# Fitting a nanobody to a halobacterial output domain

A surface made of short helices and exposed loop poses a mixed chemical problem: a binder has to cover nonpolar side chains while finding partners for the polar groups between them. This site combined prolines, small aliphatic residues, hydroxyl groups and acids. It belonged to a halobacterial output domain-containing protein from Halomicroarcula, and the sequence shown may be just one domain of that protein.

Target sequence: MDDNTDHRKGSKAPTEASQSRFEWKTTESPCAAVVEAVAASIGRDSTDLPPLYATVDPDALTAVLADRPDGSESAVSVSFEYAGVDVTIDSHGGGVVSSTAARRE

The starting binder was a 118-residue nanobody (VHH): QVQLQESGGGLVQPGGSLRLSCIASGRTFSLKHMGWFRQVPGKERTFVSGIGLSGGETYYVNSVKGRFTISRDRAKNTVYLQMNSLKPEDTAVYYCAADEGYGVPAYWGQGTQVTVSS

Backbone model:
Amino acid sequence: MDDNTDHRKGSKAPTEASQSRFEWKTTESPCAAVVEAVAASIGRDSTDLPPLYATVDPDALTAVLADRPDGSESAVSVSFEYAGVDVTIDSHGGGVVSSTAARRE
Amino acid sequence: QVQLQESGGGLVQPGGSLRLSCIASGRTFSLKHMGWFRQVPGKERTFVSGIGLSGGETYYVNSVKGRFTISRDRAKNTVYLQMNSLKPEDTAVYYCAADEGYGVPAYWGQGTQVTVSS
């Protein structure tokens, strides 16, 4: 069982990167969706996260994702780190969260 | 509803100190964070500092780290911003803000002027 001379048995779990997708309704605020998606990805209550506005301007984020130039169908995508999680969110109702999670006992 | 009332602004020389206060009243049990934003005329309101009302975690914009300290008095529903080593670029109207945990400020105070001038 204990075959390694200097290795600690049952020590820290390996760090794993994970990625998950989320959707948001473009008729609603993207900010709540970001907070909820990040909370879910790291297994925390959304109300226990840092405030999003400490990381990004929520009015600017909403405006960029909601406003399109006339005649434009190009998606706008915004990326940032929030609460240790990499977030990408787009103007077409999609998003991705990517995090490095340590395994917990 | 929640009402926020700021106080403590004023005129101070560079290197000086001020302490801002923000008292929350009304349905404060729904609040998750309180904090401070500031606005220079002609520019957008920007984040300065925040504090979590459950766990007391603090947050700062980089330009104020080490100079500003946010704290709270839970019994008085009051949040403080101690501003030390003030610089002319700290001149702005400072607004108290509060949110209910969804990443968007829900309530704002009226603002208090801070002027740092030699």
């Amino acid at each position: 069982m204990d075959d390694n001379t200097d290795h600690r048995k049952g020590s820290k779990a390996p760090t794993e990167a994970s990625q998950s997708r989320f959707e948001w309704k473009t008729t609603e605020s993207p900010c709540a969706a970001v907070v909820e998606a990040v909370a879910a990805s790291i297994g925390r209550d959304s109300t226990d996260l840092p405030p999003l506005y400490a990381t990004v301007d929520p009015d600017a984020l909403t405006a960029v994702l909601a406003d399109r130039p006339d005649g434009s169908e190009s998606a706008v995508s915004v990326s940032f780190e929030y609460a240790g999680v990499d977030v990408t969110i787009d103007s077409h109702g999609g998003g991705v969260v990517s995090s490095t999670a340590a395994r917990r006992e | 509803q929640v009402q926020l009332q700021e106080s403590g602004g004023g005129l101070v020389q560079p290197g000086g100190s001020l302490r801002l206060s923000c008292i929350a009243s009304g349905r404060t049990f729904s609040l998750k964070h309180m904090g401070w934003f500031r606005q220079v005329p002609g520019k957008e309101r920007t984040f300065v500092s925040g504090i979590g009302l459950s766990g007391g975690e603090t947050y700062y914009v980089n330009s104020v780290k080490g100079r500003f300290t946010i704290s709270r008095d839970r019994a008085k529903n009051t949040v403080y911003l101690q501003m030390n080593s003030l610089k002319p670029e700290d001149t702005a109207v400072y607004y108290c803000a509060a949110d209910e945990g969804y990443g968007v400020p829900a309530y704002w105070g009226q603002g208090t002027q801070v002027t740092v001038s030699s």

All structures and outcomes here were computed, and none was measured experimentally. Numbering runs sequentially along each chain, without an antibody numbering scheme.

In the starting model, the binder's framework residues Phe37 and Phe47 lay against target Tyr53, as did Asp99 and Pro105 of CDR3. The CDR1 and CDR2 loops met target residues 47 to 51. Each trial made one or two swaps in the parent, meaning the best design up to that point, and was compared with it. Swaps were carried forward only where a new parent is named.

## Trial 1: positions 59 and 103

With tyrosine 59 to lysine and glycine 103 to methionine, the binder was predicted to engage the target far less well. In the parent, Tyr59 of CDR2 rested on target Pro50 and Pro51, while Gly103 of CDR3 grazed several residues, including target Val35, Leu52 and Tyr53. The variant could not be placed reliably. Trading a ring for a charged chain or crowding the glycine's space could each have been responsible.

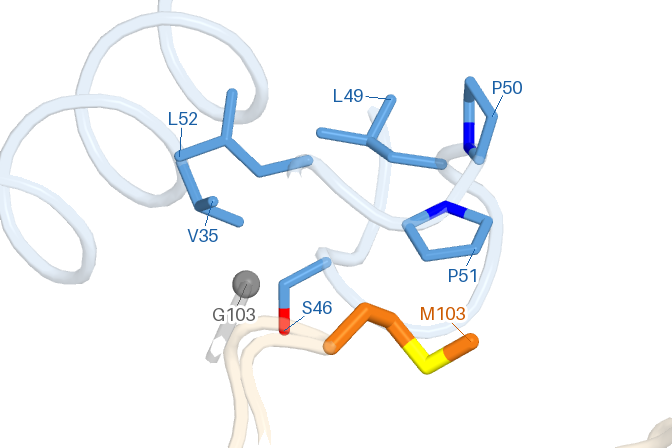
Glycine 103 to methionine near target Val35, Pro51 and Leu52, with the old side chain gray, the new one orange and target residues blue. Dashes in these pictures mark polar contacts in a single prediction; the text goes by what most predictions agree on, which may be fewer bonds.

## Trial 2: position 104

Predicted affinity after valine 104 to methionine was about unchanged. This CDR3 valine touched target Cys31 and Pro58, and methionine kept only the Cys31 contact. The position apparently had room for a longer nonpolar chain but gained nothing from it, and valine stayed.

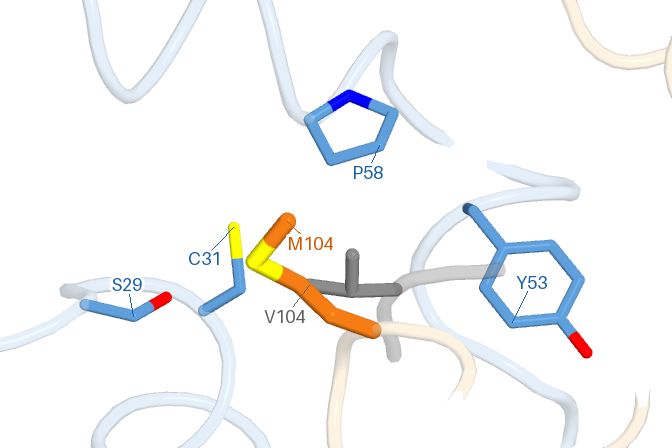
Valine 104 to methionine, with target Cys31, Tyr53 and Pro58.

## Trial 3: positions 32 and 101

Lysine 32 to glutamine with glycine 101 to glutamine was predicted to enhance affinity over the parent. Gln32 in CDR1 lay against target Thr47, as lysine had. Gly101 had brushed target Val35 and Ser46, but Gln101 made no lasting contact.

The larger changes were nearby. Binder Tyr102 gained a hydrogen bond to target Glu36 and a backbone-to-backbone bond with Leu52, while binder Asp99 lost its hydrogen bond and packing with target Tyr53. This suggested that CDR3 had settled differently, though neither swap could be credited alone. The variant became the parent.

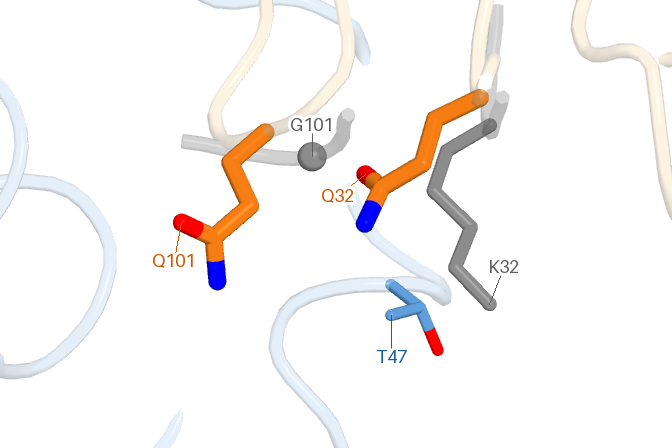
Lysine 32 to glutamine and glycine 101 to glutamine, with target Thr47.

## Trial 4: positions 35 and 59

Glycine 35 to phenylalanine with tyrosine 59 to histidine seemed, in the prediction, to hurt binding badly. Gly35 had sat at the edge of target Tyr53, and Tyr59 on the target's proline pair. No dependable pose emerged. Phenylalanine may have taken space that Tyr53 needed, and the smaller, more polar histidine may have covered the prolines poorly.

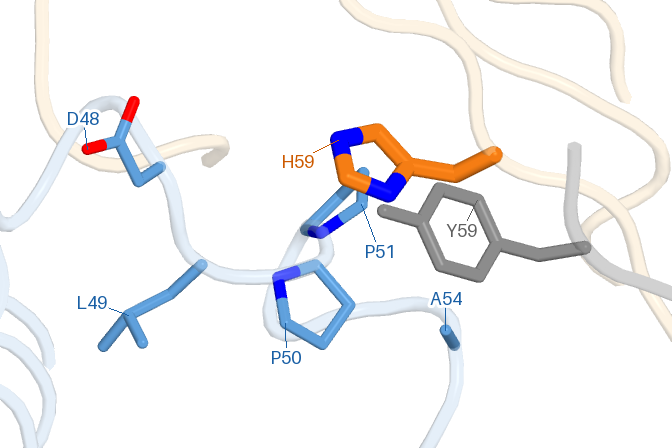
Tyrosine 59 to histidine, with target Pro50, Pro51 and Ala54.

## Trial 5: positions 50 and 104

The variant carrying glycine 50 to arginine and valine 104 to leucine showed a large loss in modelled affinity. Gly50 of CDR2 had lightly touched target Tyr53, and Val104 had met Cys31 and Pro58. The new binding geometry was uncertain. Since position 104 had tolerated methionine, a bulky arginine beside Tyr53 was the likelier cause, though it was not tested alone.

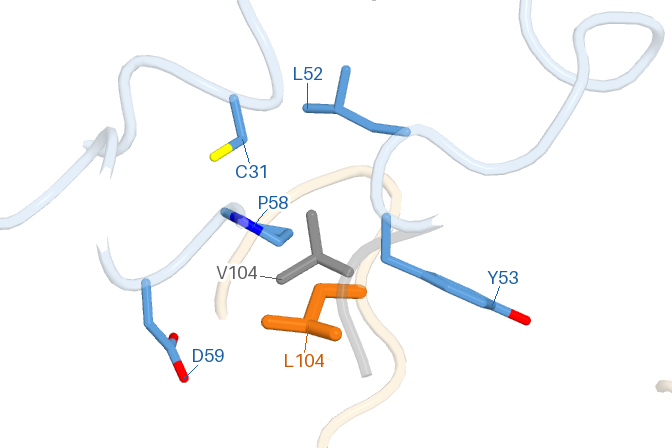
Valine 104 to leucine, with target Cys31, Tyr53 and Pro58.

## Trial 6: position 59

With tyrosine 59 to valine, engagement was expected to be severely impaired. Valine touched target Ala54 instead of Pro50 and Pro51, and binder Asp99 regained its packing against target Tyr53. Aromatic faces stack well on proline rings, and a short branched chain probably could not replace that surface.

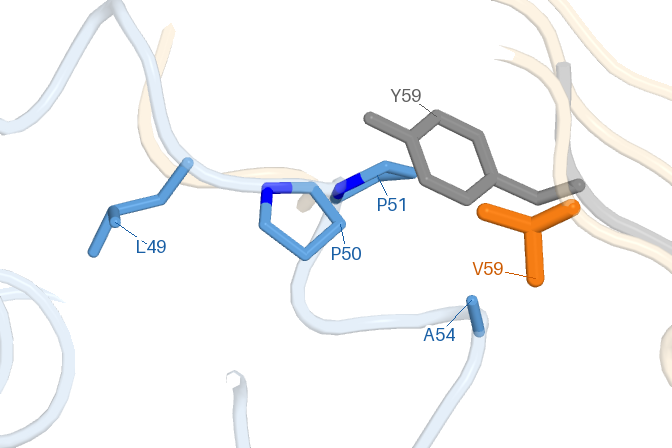
Tyrosine 59 to valine, with target Pro50, Pro51 and Ala54.

## Trial 7: position 99

Computed affinity after aspartate 99 to glutamate was greatly reduced. The parent's Asp99 only skimmed target Tyr53, and the variant had no trustworthy pose, so the contacts did not explain the loss. An extra methylene may have pushed the charge somewhere it could not be accommodated.

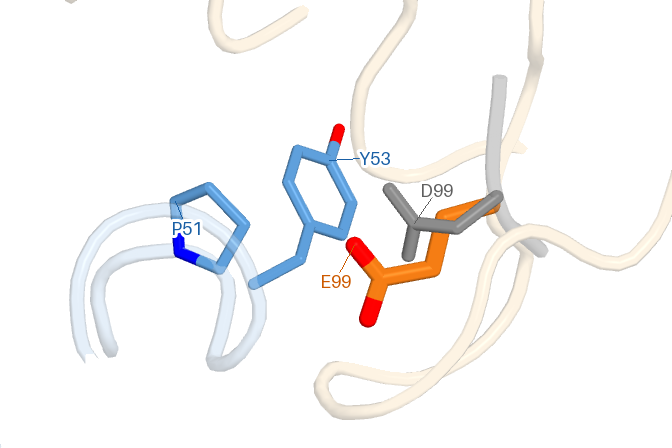
Aspartate 99 to glutamate, with target Pro51 and Tyr53.

## Trial 8: position 59

Tyrosine 59 to methionine was predicted to leave affinity far below the parent's. The ring that had covered target Pro50 and Pro51 became a flexible chain, and the binder could no longer be positioned with confidence. Length and nonpolar character alone appeared insufficient here.

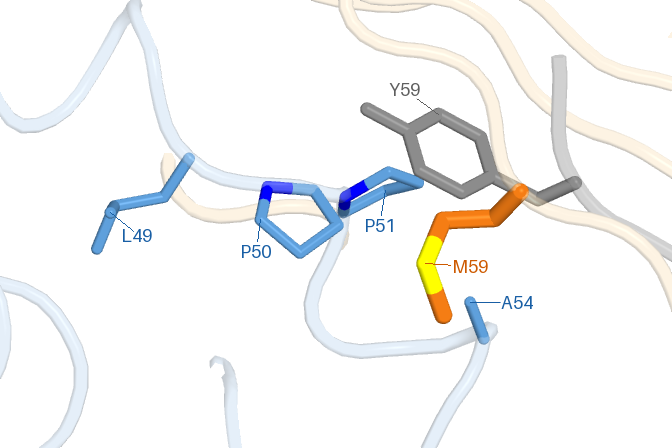
Tyrosine 59 to methionine, with target Leu49, Pro50 and Pro51.

## Trial 9: position 32

Glutamine 32 to asparagine looked roughly neutral for predicted binding. The shorter amide still leaned on target Thr47 and added a hydrogen bond to its backbone. Such a bond may merely replace one to water, which would explain the lack of gain. Glutamine was retained.

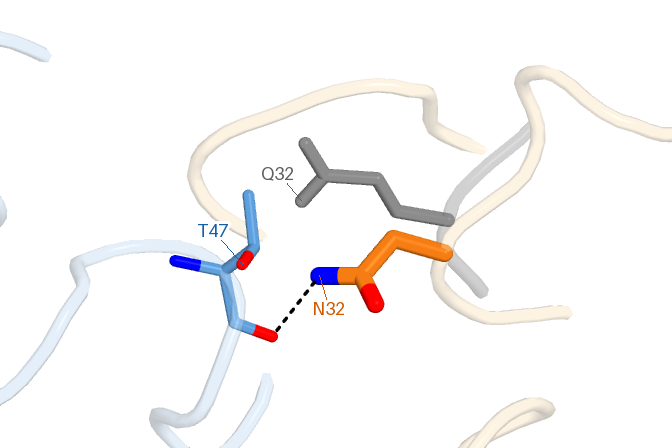
Glutamine 32 to asparagine, with target Thr47.

## Trial 10: positions 102 and 103

Modelled against the target, tyrosine 102 to glutamine with glycine 103 to phenylalanine gave a steep loss in affinity. Tyr102 had covered target Ala32, Val35 and Glu36 and hydrogen-bonded to Glu36 and the Leu52 backbone, whereas glutamine barely reached Val35. Phe103 pressed on target Val35 and Leu52 but lacked the glycine's backbone bond with Tyr53.

Binder Val104 also lost target Cys31, while Asp99 recovered its bond and packing with target Tyr53. The new nonpolar contacts apparently could not make up for a dislodged CDR3.

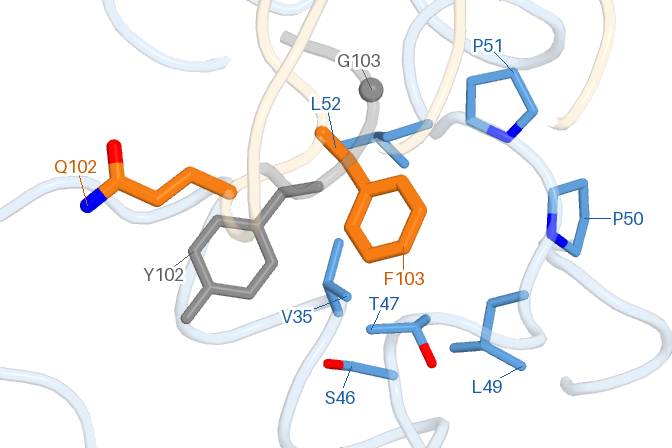
Tyrosine 102 to glutamine and glycine 103 to phenylalanine, with target Val35, Pro51 and Leu52.

## Trial 11: positions 99 and 102

With aspartate 99 to serine and tyrosine 102 to phenylalanine, the binder was expected to engage less well. Serine, like aspartate, hardly touched target Tyr53. Phe102 kept the packing on target Ala32, Val35 and Glu36 and the backbone bond with Leu52, but had no hydroxyl to offer Glu36. That missing bond was a plausible cause, although this pair could not isolate it.

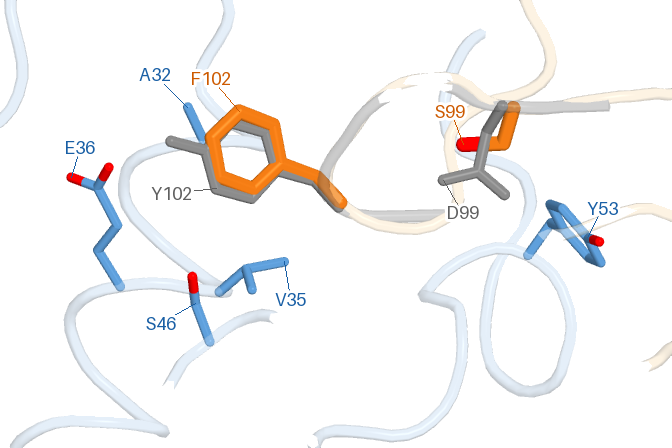
Tyrosine 102 to phenylalanine and aspartate 99 to serine, with target Ala32, Val35, Glu36 and Tyr53.

## Trial 12: position 102

Predicted affinity after tyrosine 102 to phenylalanine alone was reduced. The ring still covered target Ala32, Val35 and Glu36, but the hydrogen bonds to Glu36 and the Leu52 backbone were both gone. Both phenylalanine variants lacked the Glu36 bond, which pointed to a real contribution from the tyrosine hydroxyl, a good donor for a carboxylate.

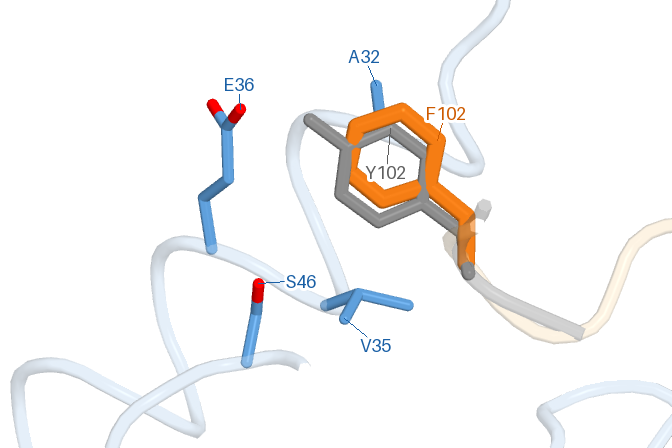
Tyrosine 102 to phenylalanine, with target Ala32, Val35 and Glu36.

## Trial 13: positions 35 and 102

Glycine 35 to serine with tyrosine 102 to leucine was predicted to reduce affinity sharply relative to the parent. Ser35 packed against target Tyr53 and hydrogen-bonded to it, where glycine had made only glancing contact, and binder Asp99 regained both interactions too. Leu102, however, reached only target Ala32 and lost both of the tyrosine's hydrogen bonds. Those losses probably dominated, leaving the serine's own effect unknown.

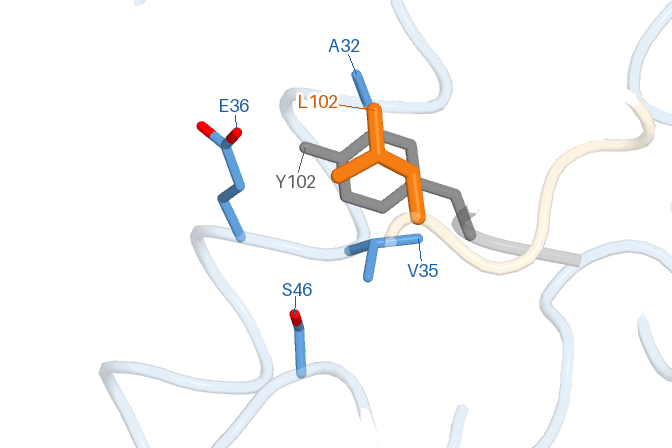
Tyrosine 102 to leucine, with target Ala32, Val35 and Glu36.

## Trial 14: position 59

In the model, tyrosine 59 to leucine seemed to hurt binding greatly. Leucine held on to target Pro51 but lost Pro50. As with valine and methionine, an aliphatic side chain appeared to be a poor substitute for a flat ring spanning both prolines.

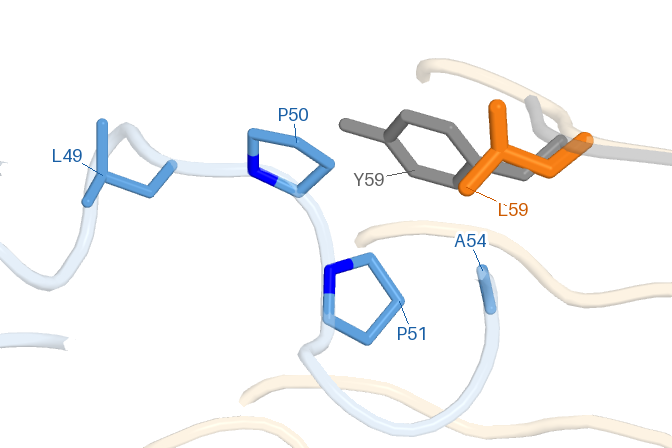
Tyrosine 59 to leucine, with target Pro50, Pro51 and Ala54.

## Trial 15: position 59

The variant with tyrosine 59 to phenylalanine showed a loss in computed affinity, though a smaller one than the aliphatic swaps. Phenylalanine preserved the contacts with target Pro50 and Pro51, supporting the value of an aromatic ring. The contacts did not reveal why tyrosine's hydroxyl was preferred.

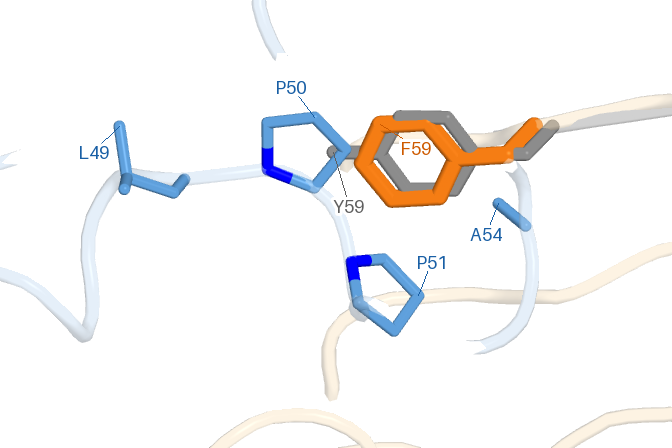
Tyrosine 59 to phenylalanine, with target Pro50, Pro51 and Ala54.

## Trial 16: position 33

With histidine 33 to serine, engagement with the target was expected to be enhanced. The parent's histidine, in CDR1, lay against target Pro51. Serine kept that contact and added a hydrogen bond to target Tyr53, and the backbone of binder Met34 gained one to Tyr53 as well. The smaller side chain probably let the tyrosine approach CDR1 more closely. This design became the parent.

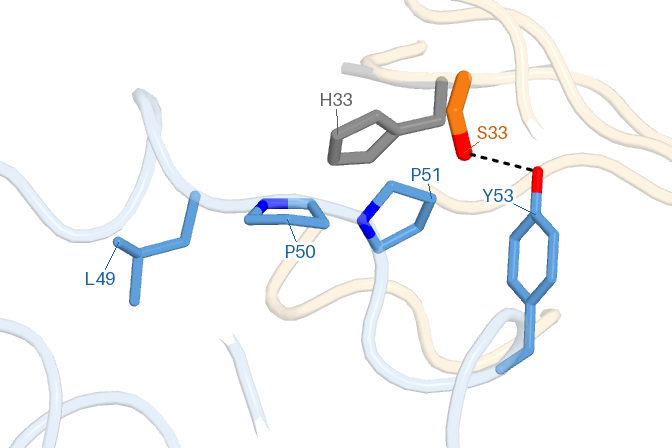
Histidine 33 to serine, with target Pro51 and Tyr53.

## Trial 17: position 34

Modelled affinity after methionine 34 to valine was improved. Residue 34 kept its backbone hydrogen bond to target Tyr53, and the backbone of binder Gly35 gained another. Neither side chain contacted the target, so the effect was probably indirect: β-branched valine favors an extended backbone and may have steadied this segment. The variant became the parent.

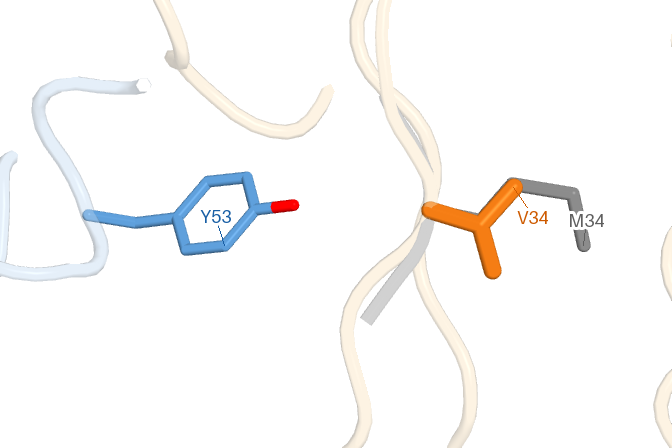
Methionine 34 to valine, with target Tyr53.

## Trial 18: position 33

Serine 33 to histidine, a reversion, was predicted to lower affinity compared with the parent. Histidine still touched target Pro51, but the hydrogen bonds to target Tyr53 from binder residues 33, 34 and 35 all disappeared. This supported the idea that a small residue at 33 gave Tyr53 access to the backbone.

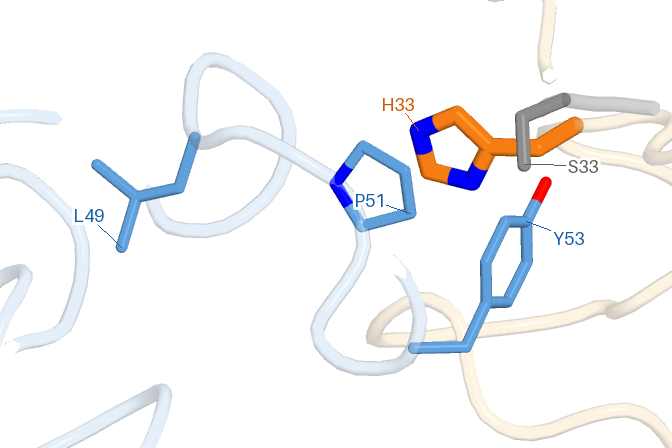
Serine 33 to histidine, with target Pro51 and Tyr53.

## Trial 19: position 103

Glycine 103 to serine seemed, by prediction, to hurt binding severely. Serine touched target Leu52 but lost the backbone bond with Tyr53, and binder Tyr102 lost its bond to target Glu36. Together with the methionine and phenylalanine variants, this suggested that the loop needed glycine's small size or its backbone freedom.

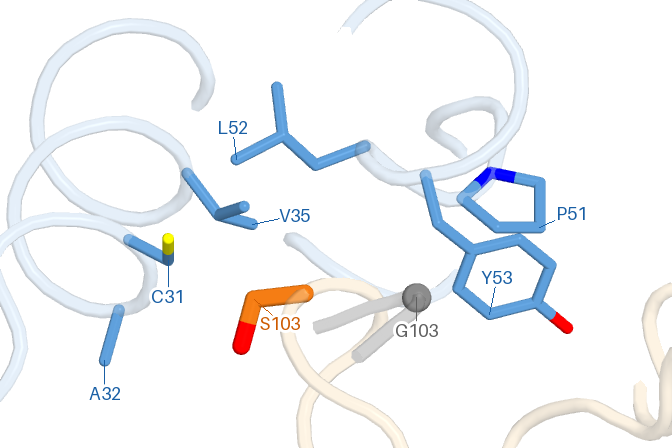
Glycine 103 to serine, with target Val35, Leu52 and Tyr53.

## The resulting design

The best design came from trial 17 and was predicted to bind far better than the start, with a confidently modelled interface. It carried lysine 32 to glutamine, histidine 33 to serine, methionine 34 to valine and glycine 101 to glutamine.

Final sequence: QVQLQESGGGLVQPGGSLRLSCIASGRTFSLQSVGWFRQVPGKERTFVSGIGLSGGETYYVNSVKGRFTISRDRAKNTVYLQMNSLKPEDTAVYYCAADEQYGVPAYWGQGTQVTVSS

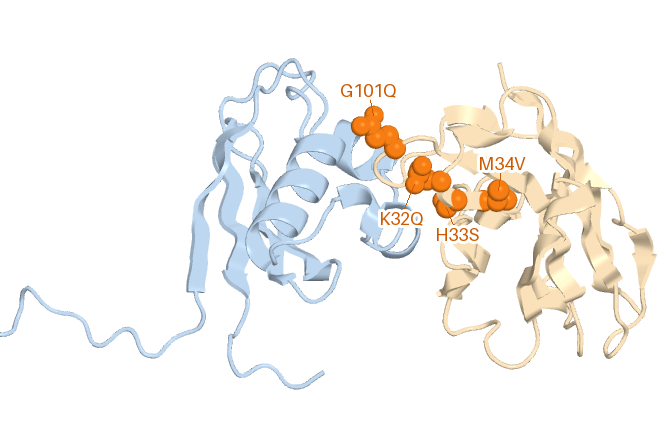
The whole final complex, with the target pale blue, the binder pale orange and side chains that differ from the start shown as orange spheres.

## What the target wanted

The predictions favored enclosing target Tyr53. Binder Phe37, Phe47 and Pro105 packed around it, while Ser33 and the backbones of Val34 and Gly35 supplied hydrogen bonds. Small, polar serine was preferred to histidine at 33, and valine to methionine at 34.

They also favored two binder tyrosines. Tyr59 covered target Pro50, Pro51 and Ala54. Tyr102 lay along the helix bearing target Ala32 and Val35 and bonded to Glu36. Phenylalanine fell short at both positions. Glycine suited 103, letting the CDR3 backbone pair with target Leu52 and Tyr53. There was more latitude at 104, which accepted valine or methionine, and at 32, which accepted either amide.

The predictions argued against nonaromatic residues at 59 or 102, any side chain at 103, and lengthening Asp99 to glutamate. Bulk at 35 or 50 was also suspect, though tested only in paired swaps. Binder Glu44 remained near the like charge of target Asp57, and the effect of changing it was never tested.